Researcher: The target is UPF0342 protein H9861_02490 from Lactobacillaceae.

Target sequence: MTVNIYDSVNQVASDLPKTQEFMGVQNAFAALKNDAVAFDLYEQFTGLQSKLQNAQAAGQQPAEEDMKQLQELAQKMGNMEAITNLMQAEQSLNQLLNDINSIILKPINDIYEK

Starting nanobody, numbered sequentially along the chain: DVQLVESGGGLVQAGGSLRLSCAASGFDFMIYNMYWGRQAPGKGREWVSGYSPFGYNVAYAKSVKGRFTISRDNAKNTLYLQMNNLKPEDTALYYCARPSGLHRFEDYWGQGTQVTVSS

Co-folded model of the target and the binder:
Amino acid sequence: MTVNIYDSVNQVASDLPKTQEFMGVQNAFAALKNDAVAFDLYEQFTGLQSKLQNAQAAGQQPAEEDMKQLQELAQKMGNMEAITNLMQAEQSLNQLLNDINSIILKPINDIYEK
Amino acid sequence: DVQLVESGGGLVQAGGSLRLSCAASGFDFMIYNMYWGRQAPGKGREWVSGYSPFGYNVAYAKSVKGRFTISRDNAKNTLYLQMNNLKPEDTALYYCARPSGLHRFEDYWGQGTQVTVSS
Repeated sequence: MTVNIYDSVNQVASDLPKTQEFMGVQNAFAALKNDAVAFDLYEQFTGLQSKLQNAQAAGQQPAEEDMKQLQELAQKMGNMEAITNLMQAEQSLNQLLNDINSIILKPINDIYEK
Repeated sequence: DVQLVESGGGLVQAGGSLRLSCAASGFDFMIYNMYWGRQAPGKGREWVSGYSPFGYNVAYAKSVKGRFTISRDNAKNTLYLQMNNLKPEDTALYYCARPSGLHRFEDYWGQGTQVTVSS
């Protein structure tokens, strides 16, 4: 007898937004968006970071001015409670996803333990 | 090619210290978040400590806060984990990781370095 695993996966997707970890990220991001100074820094940093990461993946060296600007943005962000709160919330959600993945993978790992 | 190579693990008595290293190659270390994780035998992966670009956010799991210190040497493209006051519960395979931005399941991982803490 086989099971339709997608029913279980859809149930997880339906439940995930109801978890403390998911709602924690929602709430922290909403608080960040309401902090105009912090949100502006966050968007500038993530936009520049993405630009530099894409350039590196294409084999280019980051411009010195862009690296200096990224460092300056990072220094300002380190003092922004809204940003550090979001990062803590994201870490908690990431741990939940690691736990879920570990539970799913355990039966597979058990095959090879014998 | 992105490559992460951990070293510095070993057998140590409870209360002792170890310093782990993660040598990164194939990417520009300074513009990525990096973290240490660990996996004890028969258990799931546990996030231990993270280091954001230029250190704007440095964070620790509650189980290791005050005992472990993460650091980064951008010139050597190397991430470090100083582990003090080690406990048997810290016994695990320790690995470093680079998040691939938006997806947690697509992180780059090293093979890990074993830390064993005897009582």

Modeller: Every structure and binding outcome here is a computed prediction, not a measurement.

Researcher: Is the nanobody's P53A variant predicted to be the better binder?

Modeller: Yes, predicted better. Proline and alanine at this CDR2 position both rest against target F45. With alanine, binder F54 gains target F45 and M67 but loses A74, binder Y56 gains target I83, and binder I31 leaves target L70. Removing the proline ring may let the neighbouring aromatics settle differently. This variant becomes the template, the best design so far, on which further substitutions are made.

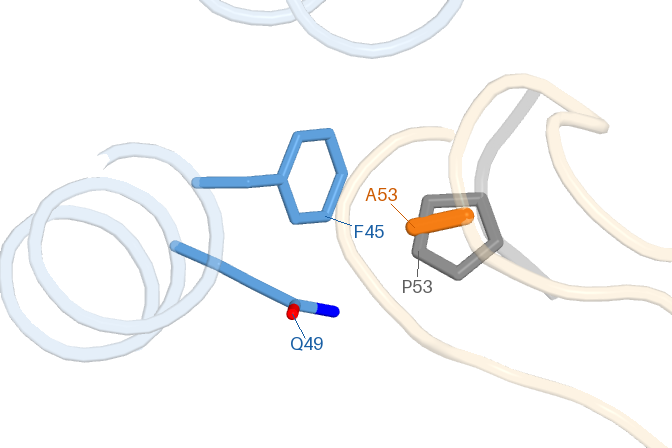
Binder P53A beside target F45 and Q49, with the old side chain gray, the new one orange and target residues blue. Only one of the repeated predictions is pictured each time, with dashes for its possible hydrogen bonds; the text follows the consensus of the predictions, so the two can differ.

Researcher: Would G101L disrupt binding to the target?

Modeller: Yes, predicted binding is badly disrupted. The CDR3 glycine grazes target Q53, whereas leucine finds no stable contact, and binder F105 loses target N94. This template's loop may accommodate the added bulk poorly.

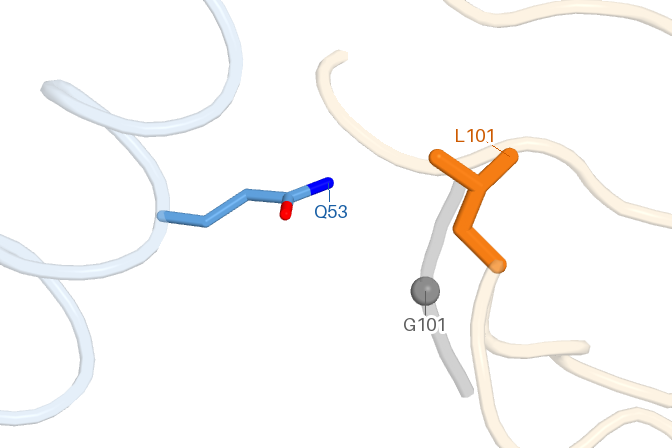
Binder G101L beside target Q53.

Researcher: Say we engineer Y32M into the binder. Gain, loss, or no real change?

Modeller: A large predicted loss. The CDR1 tyrosine lies against target Q53. The methionine variant cannot be placed reliably on the target, so its contacts are unknown, but a flexible chain may be a poor replacement for a flat ring.

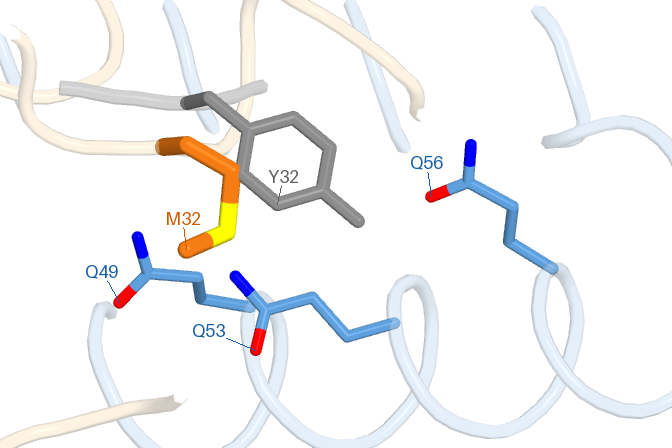
Binder Y32M with target Q49, Q53 and Q56.

Researcher: Does Y32W do anything to binding at all?

Modeller: Not really, it's predicted neutral. Tryptophan preserves the packing against target Q53 and adds a hydrogen bond to Q56 without evident benefit. Either aromatic face seems to suit the glutamine, and the template keeps tyrosine.

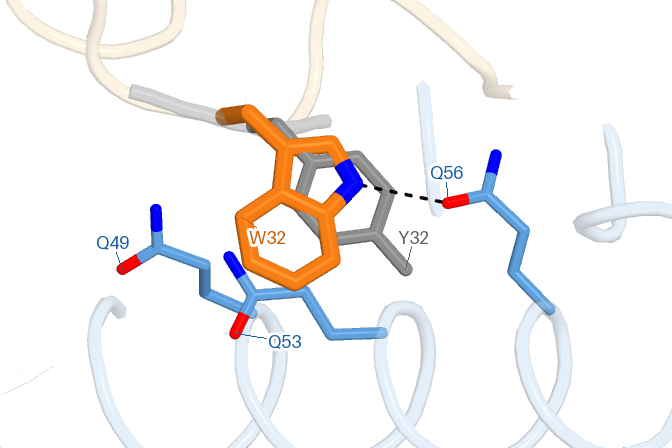
Binder Y32W with target Q49, Q53 and Q56.

Researcher: Would the N57A variant bind less well than the template?

Modeller: No, it is expected to bind better. The CDR2 asparagine hydrogen-bonds to target T84 and packs against M87, while alanine only brushes them. However, binder F54 regains target A74, binder A59 meets target Q88, and binder L102 gains a backbone hydrogen bond with target Q53, though binder F105 loses target N94. A smaller residue may let the surrounding surface seat better. N57A joins the template.

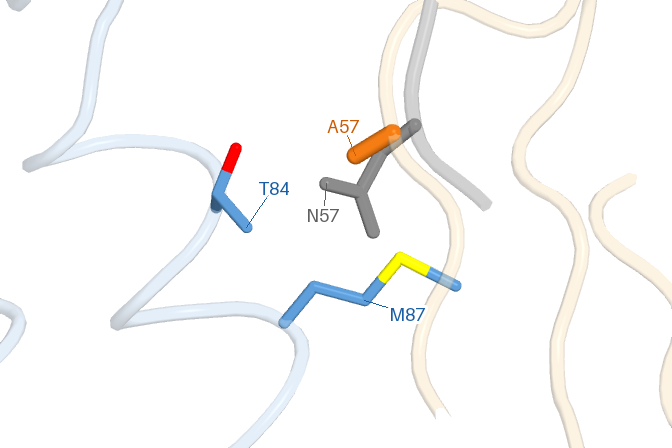
Binder N57A beside target T84 and M87.

Researcher: Would the D28I variant bind weaker than the template, or stronger?

Modeller: Probably neither; they are modelled as roughly equal. Both CDR1 residues touch target P62 and form a backbone hydrogen bond with Q56. Isoleucine's extra packing against that glutamine brings no clear advantage, so aspartate stays.

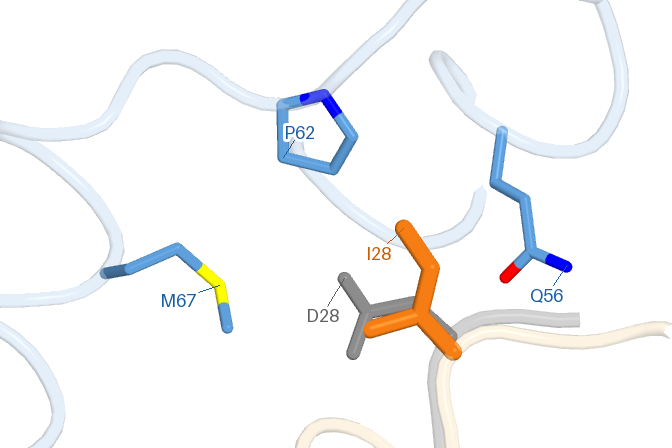
Binder D28I with target Q56, P62 and M67.

Researcher: Is the Y32S variant predicted to be the better binder?

Modeller: No, predicted far worse. In this template, tyrosine both covers target Q53 and hydrogen-bonds to Q56. Serine scarcely reaches target Q49 and Q53, and binder L102 loses its backbone bond to the latter. Together with methionine and tryptophan, this suggests that the ring matters more than the hydroxyl.

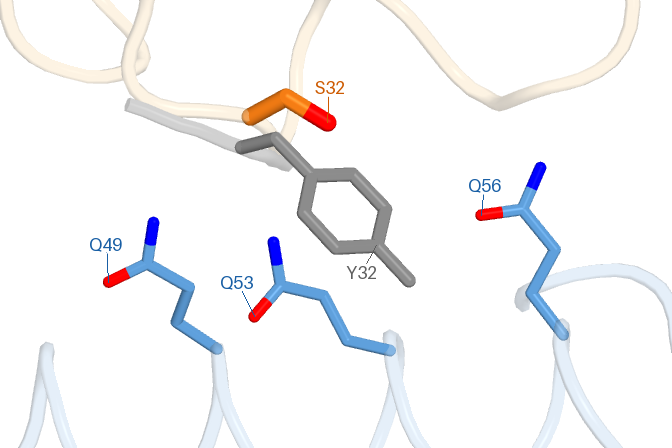
Binder Y32S with target Q49, Q53 and Q56.

Researcher: Would Y56N disrupt binding?

Modeller: Yes, severely, according to the prediction. This CDR2 tyrosine sits among target F45, A74, M77 and I83, a hydrophobic patch. The asparagine variant has no trustworthy bound structure, but a short polar amide is plausibly a poor match for that surface.

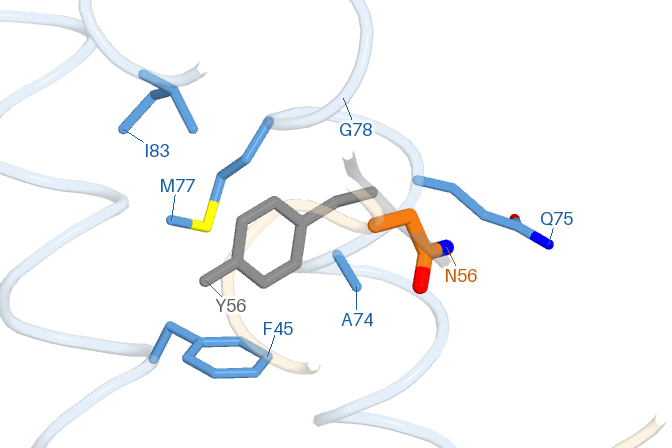
Binder Y56N with target F45, A74, M77, I83 and their neighbours.

Researcher: Say we put D107F into the binder. Gain, loss, or no real change?

Modeller: A predicted gain. Neither residue at this CDR3 position holds a steady contact with the target. Elsewhere, binder W47 trades its packing and hydrogen bond with target Q91 for packing against N94, binder A59 picks up target Q91, and binder D28 loses its backbone bond to target Q56. These shifts don't clearly explain the gain, which may be indirect. D107F is carried forward.

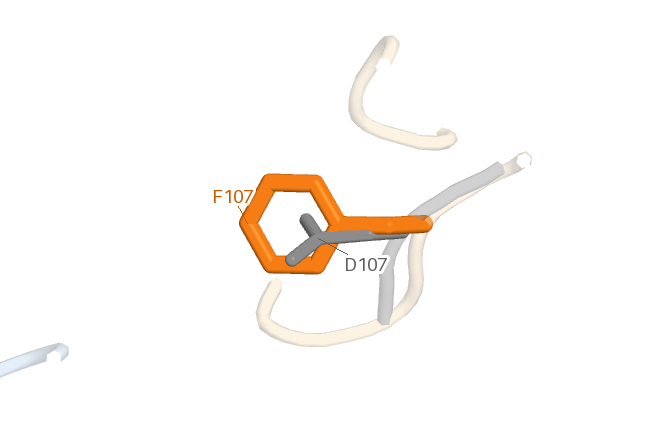
Binder D107F, with no target residue near enough to draw.

Researcher: Does Y56L do anything to binding?

Modeller: Yes, it greatly weakens predicted binding. Leucine keeps tyrosine's contacts with target F45 and A74 but misses M77 and I83. Binder A59 also loses target Q91, and binder L102 loses target T46. Hydrophobicity alone seems insufficient; the patch probably needs the ring's reach.

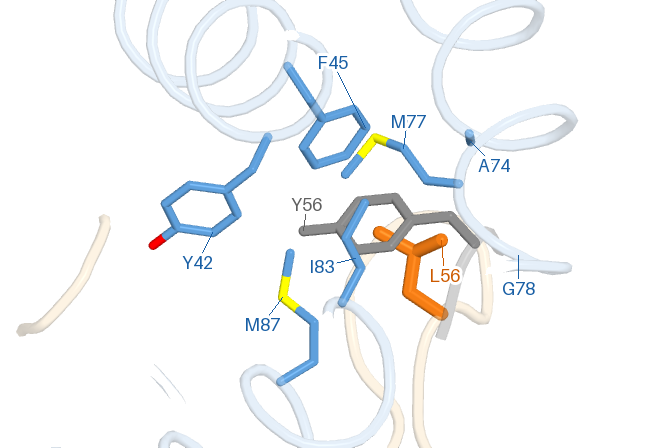
Binder Y56L with target F45, A74, M77, I83 and their neighbours.

Researcher: Would G101L, made on the current template, bind less well than that template?

Modeller: No, about as well in the prediction. Leucine now packs against target Q53, which glycine only skims, while binder L102 loses target T46 and its backbone bond to Q53, perhaps an even trade. The earlier penalty thus appears to depend on context, as the template now also carries N57A+D107F. Glycine stays.

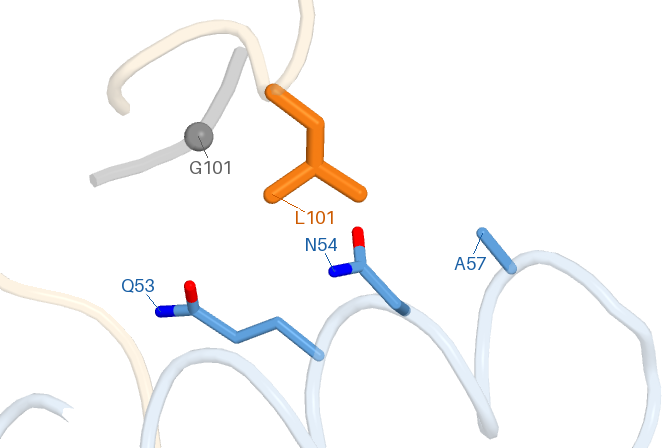
Binder G101L with the target's Q53, N54 and A57.

Researcher: Would the F105N variant bind weaker, or stronger?

Modeller: Probably neither; computed binding is roughly equal. The CDR3 phenylalanine leans on target L97, while asparagine makes only glancing contact with target N94 and L97. That hydrophobic contact appears to contribute little. The template is unchanged.

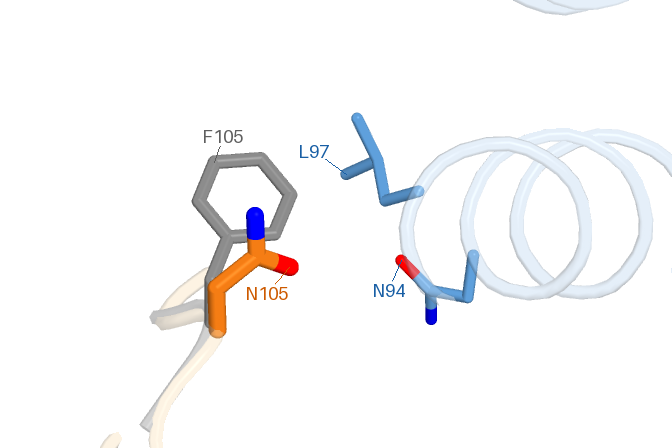
Binder F105N beside target N94 and L97.

Researcher: Is the Y35R variant predicted to be the better binder?

Modeller: No, predicted comparable. The CDR1 tyrosine hardly meets target M87, and arginine instead hydrogen-bonds to target Q91. The cost of taking water from a charged group may offset the new bond. Tyrosine remains.

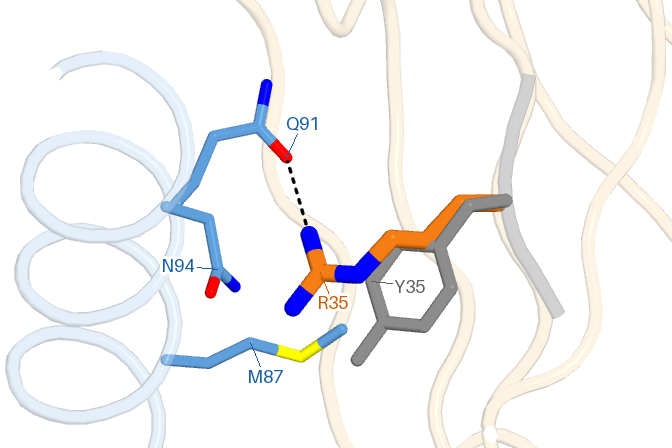
Binder Y35R with target M87, Q91 and N94.

Researcher: Would S52Y disrupt binding?

Modeller: Yes, modelled binding suffers. Both residues contact target M87 from CDR2, but with tyrosine, binder A59 loses target M87 and Q88. Binder W47 moves from target N94 to Q91, and binder F105 gains target L93. The ring may crowd a closely fitting region.

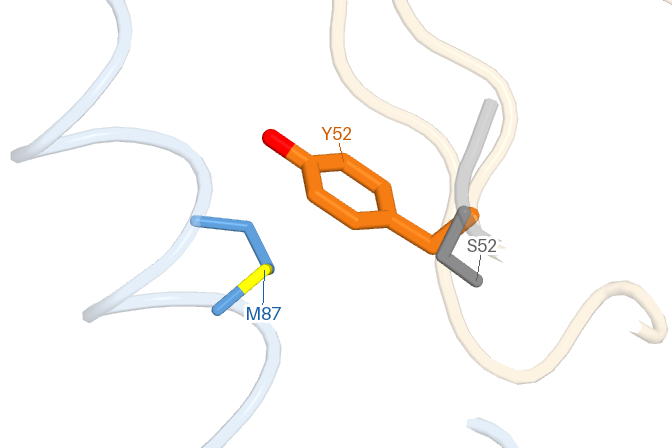
Binder S52Y beside target M87.

Researcher: Say we introduce I31L. Gain, loss, or no real change?

Modeller: No real change is predicted. Leucine keeps this CDR1 position's backbone hydrogen bonds with target Q49 and Q53 and its packing against L52 and Q53. Both it and binder M30 lose target M67, apparently at little cost. The template retains isoleucine.

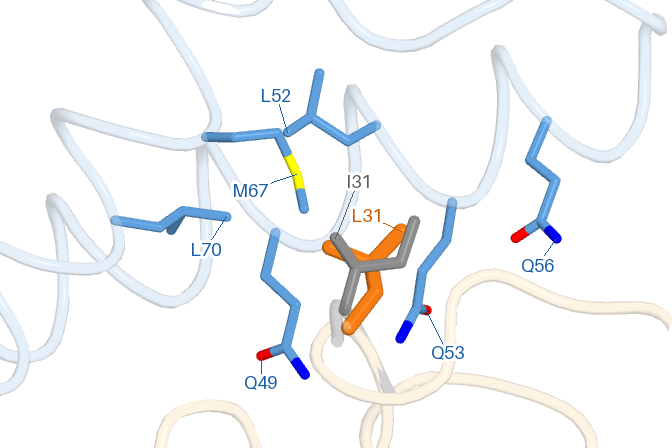
Binder I31L with target Q49, L52, Q53, M67 and their neighbours.

Researcher: Does V58D affect binding at all?

Modeller: Not really, it's computed to be neutral. Valine and aspartate alike only graze target T84 and M87, so this CDR2 side chain is probably exposed enough to tolerate a charge. Valine stays.

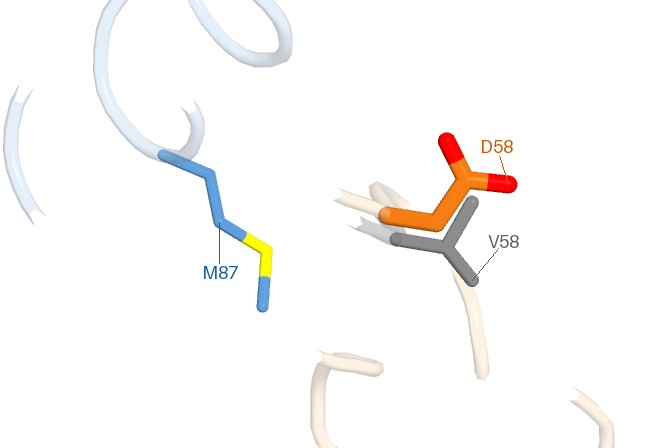
Binder V58D near target M87.

Researcher: Would the A57V variant bind less well than the template?

Modeller: Yes, it is predicted to bind less well. Alanine now rests on target M87, and valine adds I83 and T84. Binder F105 gains target L93, but binder A59 loses target M87 and Q91, and binder Y32 loses its hydrogen bond to target Q56. As with asparagine, more local contact seems to come at the expense of the wider fit.

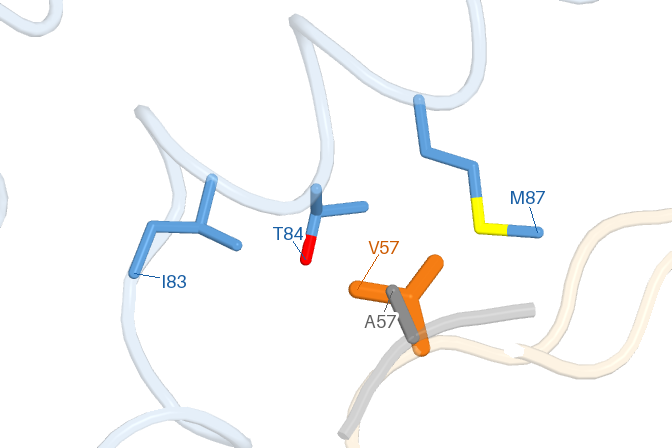
Binder A57V with target I83, T84 and M87.

Researcher: Would the F27Y variant bind weaker, or stronger?

Modeller: Probably neither; the predictions are roughly equal. Tyrosine turns phenylalanine's faint touch on target Q56 into real packing, but this CDR1 contact seems to add little. Phenylalanine is kept.

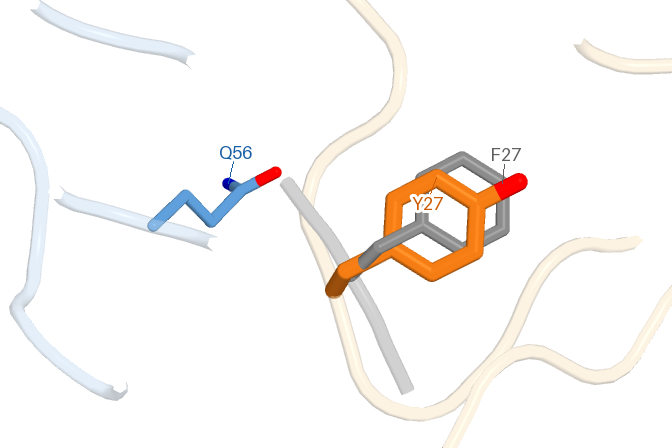
Binder F27Y beside target Q56.

Researcher: Is the I31F variant predicted to be the better binder?

Modeller: No, predicted comparable, so isoleucine stays. Phenylalanine keeps target L52 and M67 and exchanges packing against Q53 for P62 and L70. Binder W47, A57 and F105 gain contacts, while binder Y32 and L102 lose hydrogen bonds and binder F54 leaves target M67. The backbone bonds from position 31 to target Q49 and Q53 persist, as with leucine, which may explain the tolerance.

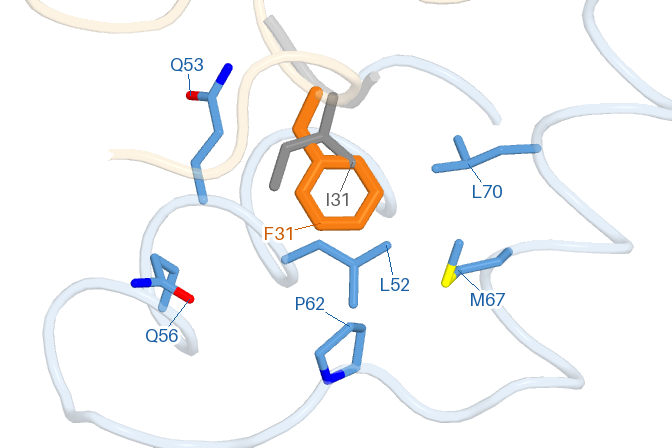
Binder I31F with target L52, Q53, Q56, P62, M67 and L70.

Researcher: Which design comes out best overall?

Modeller: P53A+N57A+D107F, predicted to bind far better than the start, with a confidently modelled interface.

Its sequence: DVQLVESGGGLVQAGGSLRLSCAASGFDFMIYNMYWGRQAPGKGREWVSGYSAFGYAVAYAKSVKGRFTISRDNAKNTLYLQMNNLKPEDTALYYCARPSGLHRFEFYWGQGTQVTVSS

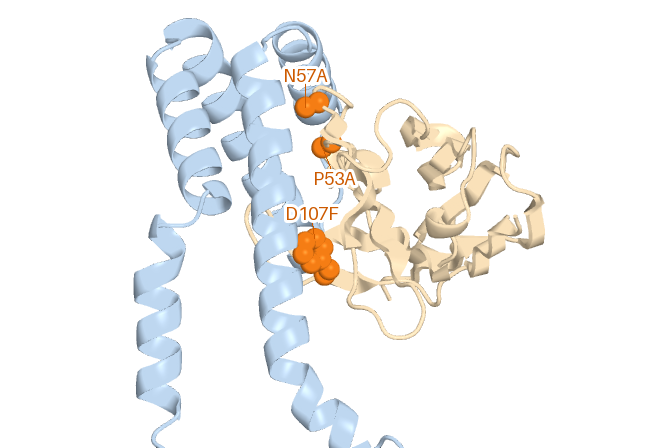
The whole final complex, with the target pale blue, the binder pale orange and the side chains that differ from the start as orange spheres.

Researcher: What does this target want from a binder?

Modeller: The predictions favor aromatics on its helical surfaces, with small residues close by. Binder Y56 covers target F45, A74, M77 and I83, beside binder F54, which is well packed but untested by substitution. Binder position 32 favors tyrosine or tryptophan against target Q53, while position 31 supplies backbone hydrogen bonds and accepts isoleucine, leucine or phenylalanine.

They also favor alanine at binder positions 53 and 57, serine over tyrosine at 52, and phenylalanine at 107, despite its lack of steady target contact. They argue against removing the rings at 32 and 56 or adding bulk at 52 and 57 near target M87, and leucine at binder position 101 is at best neutral. An extra contact alone is a poor guide to predicted binding, because the rest of the interface has to keep its fit.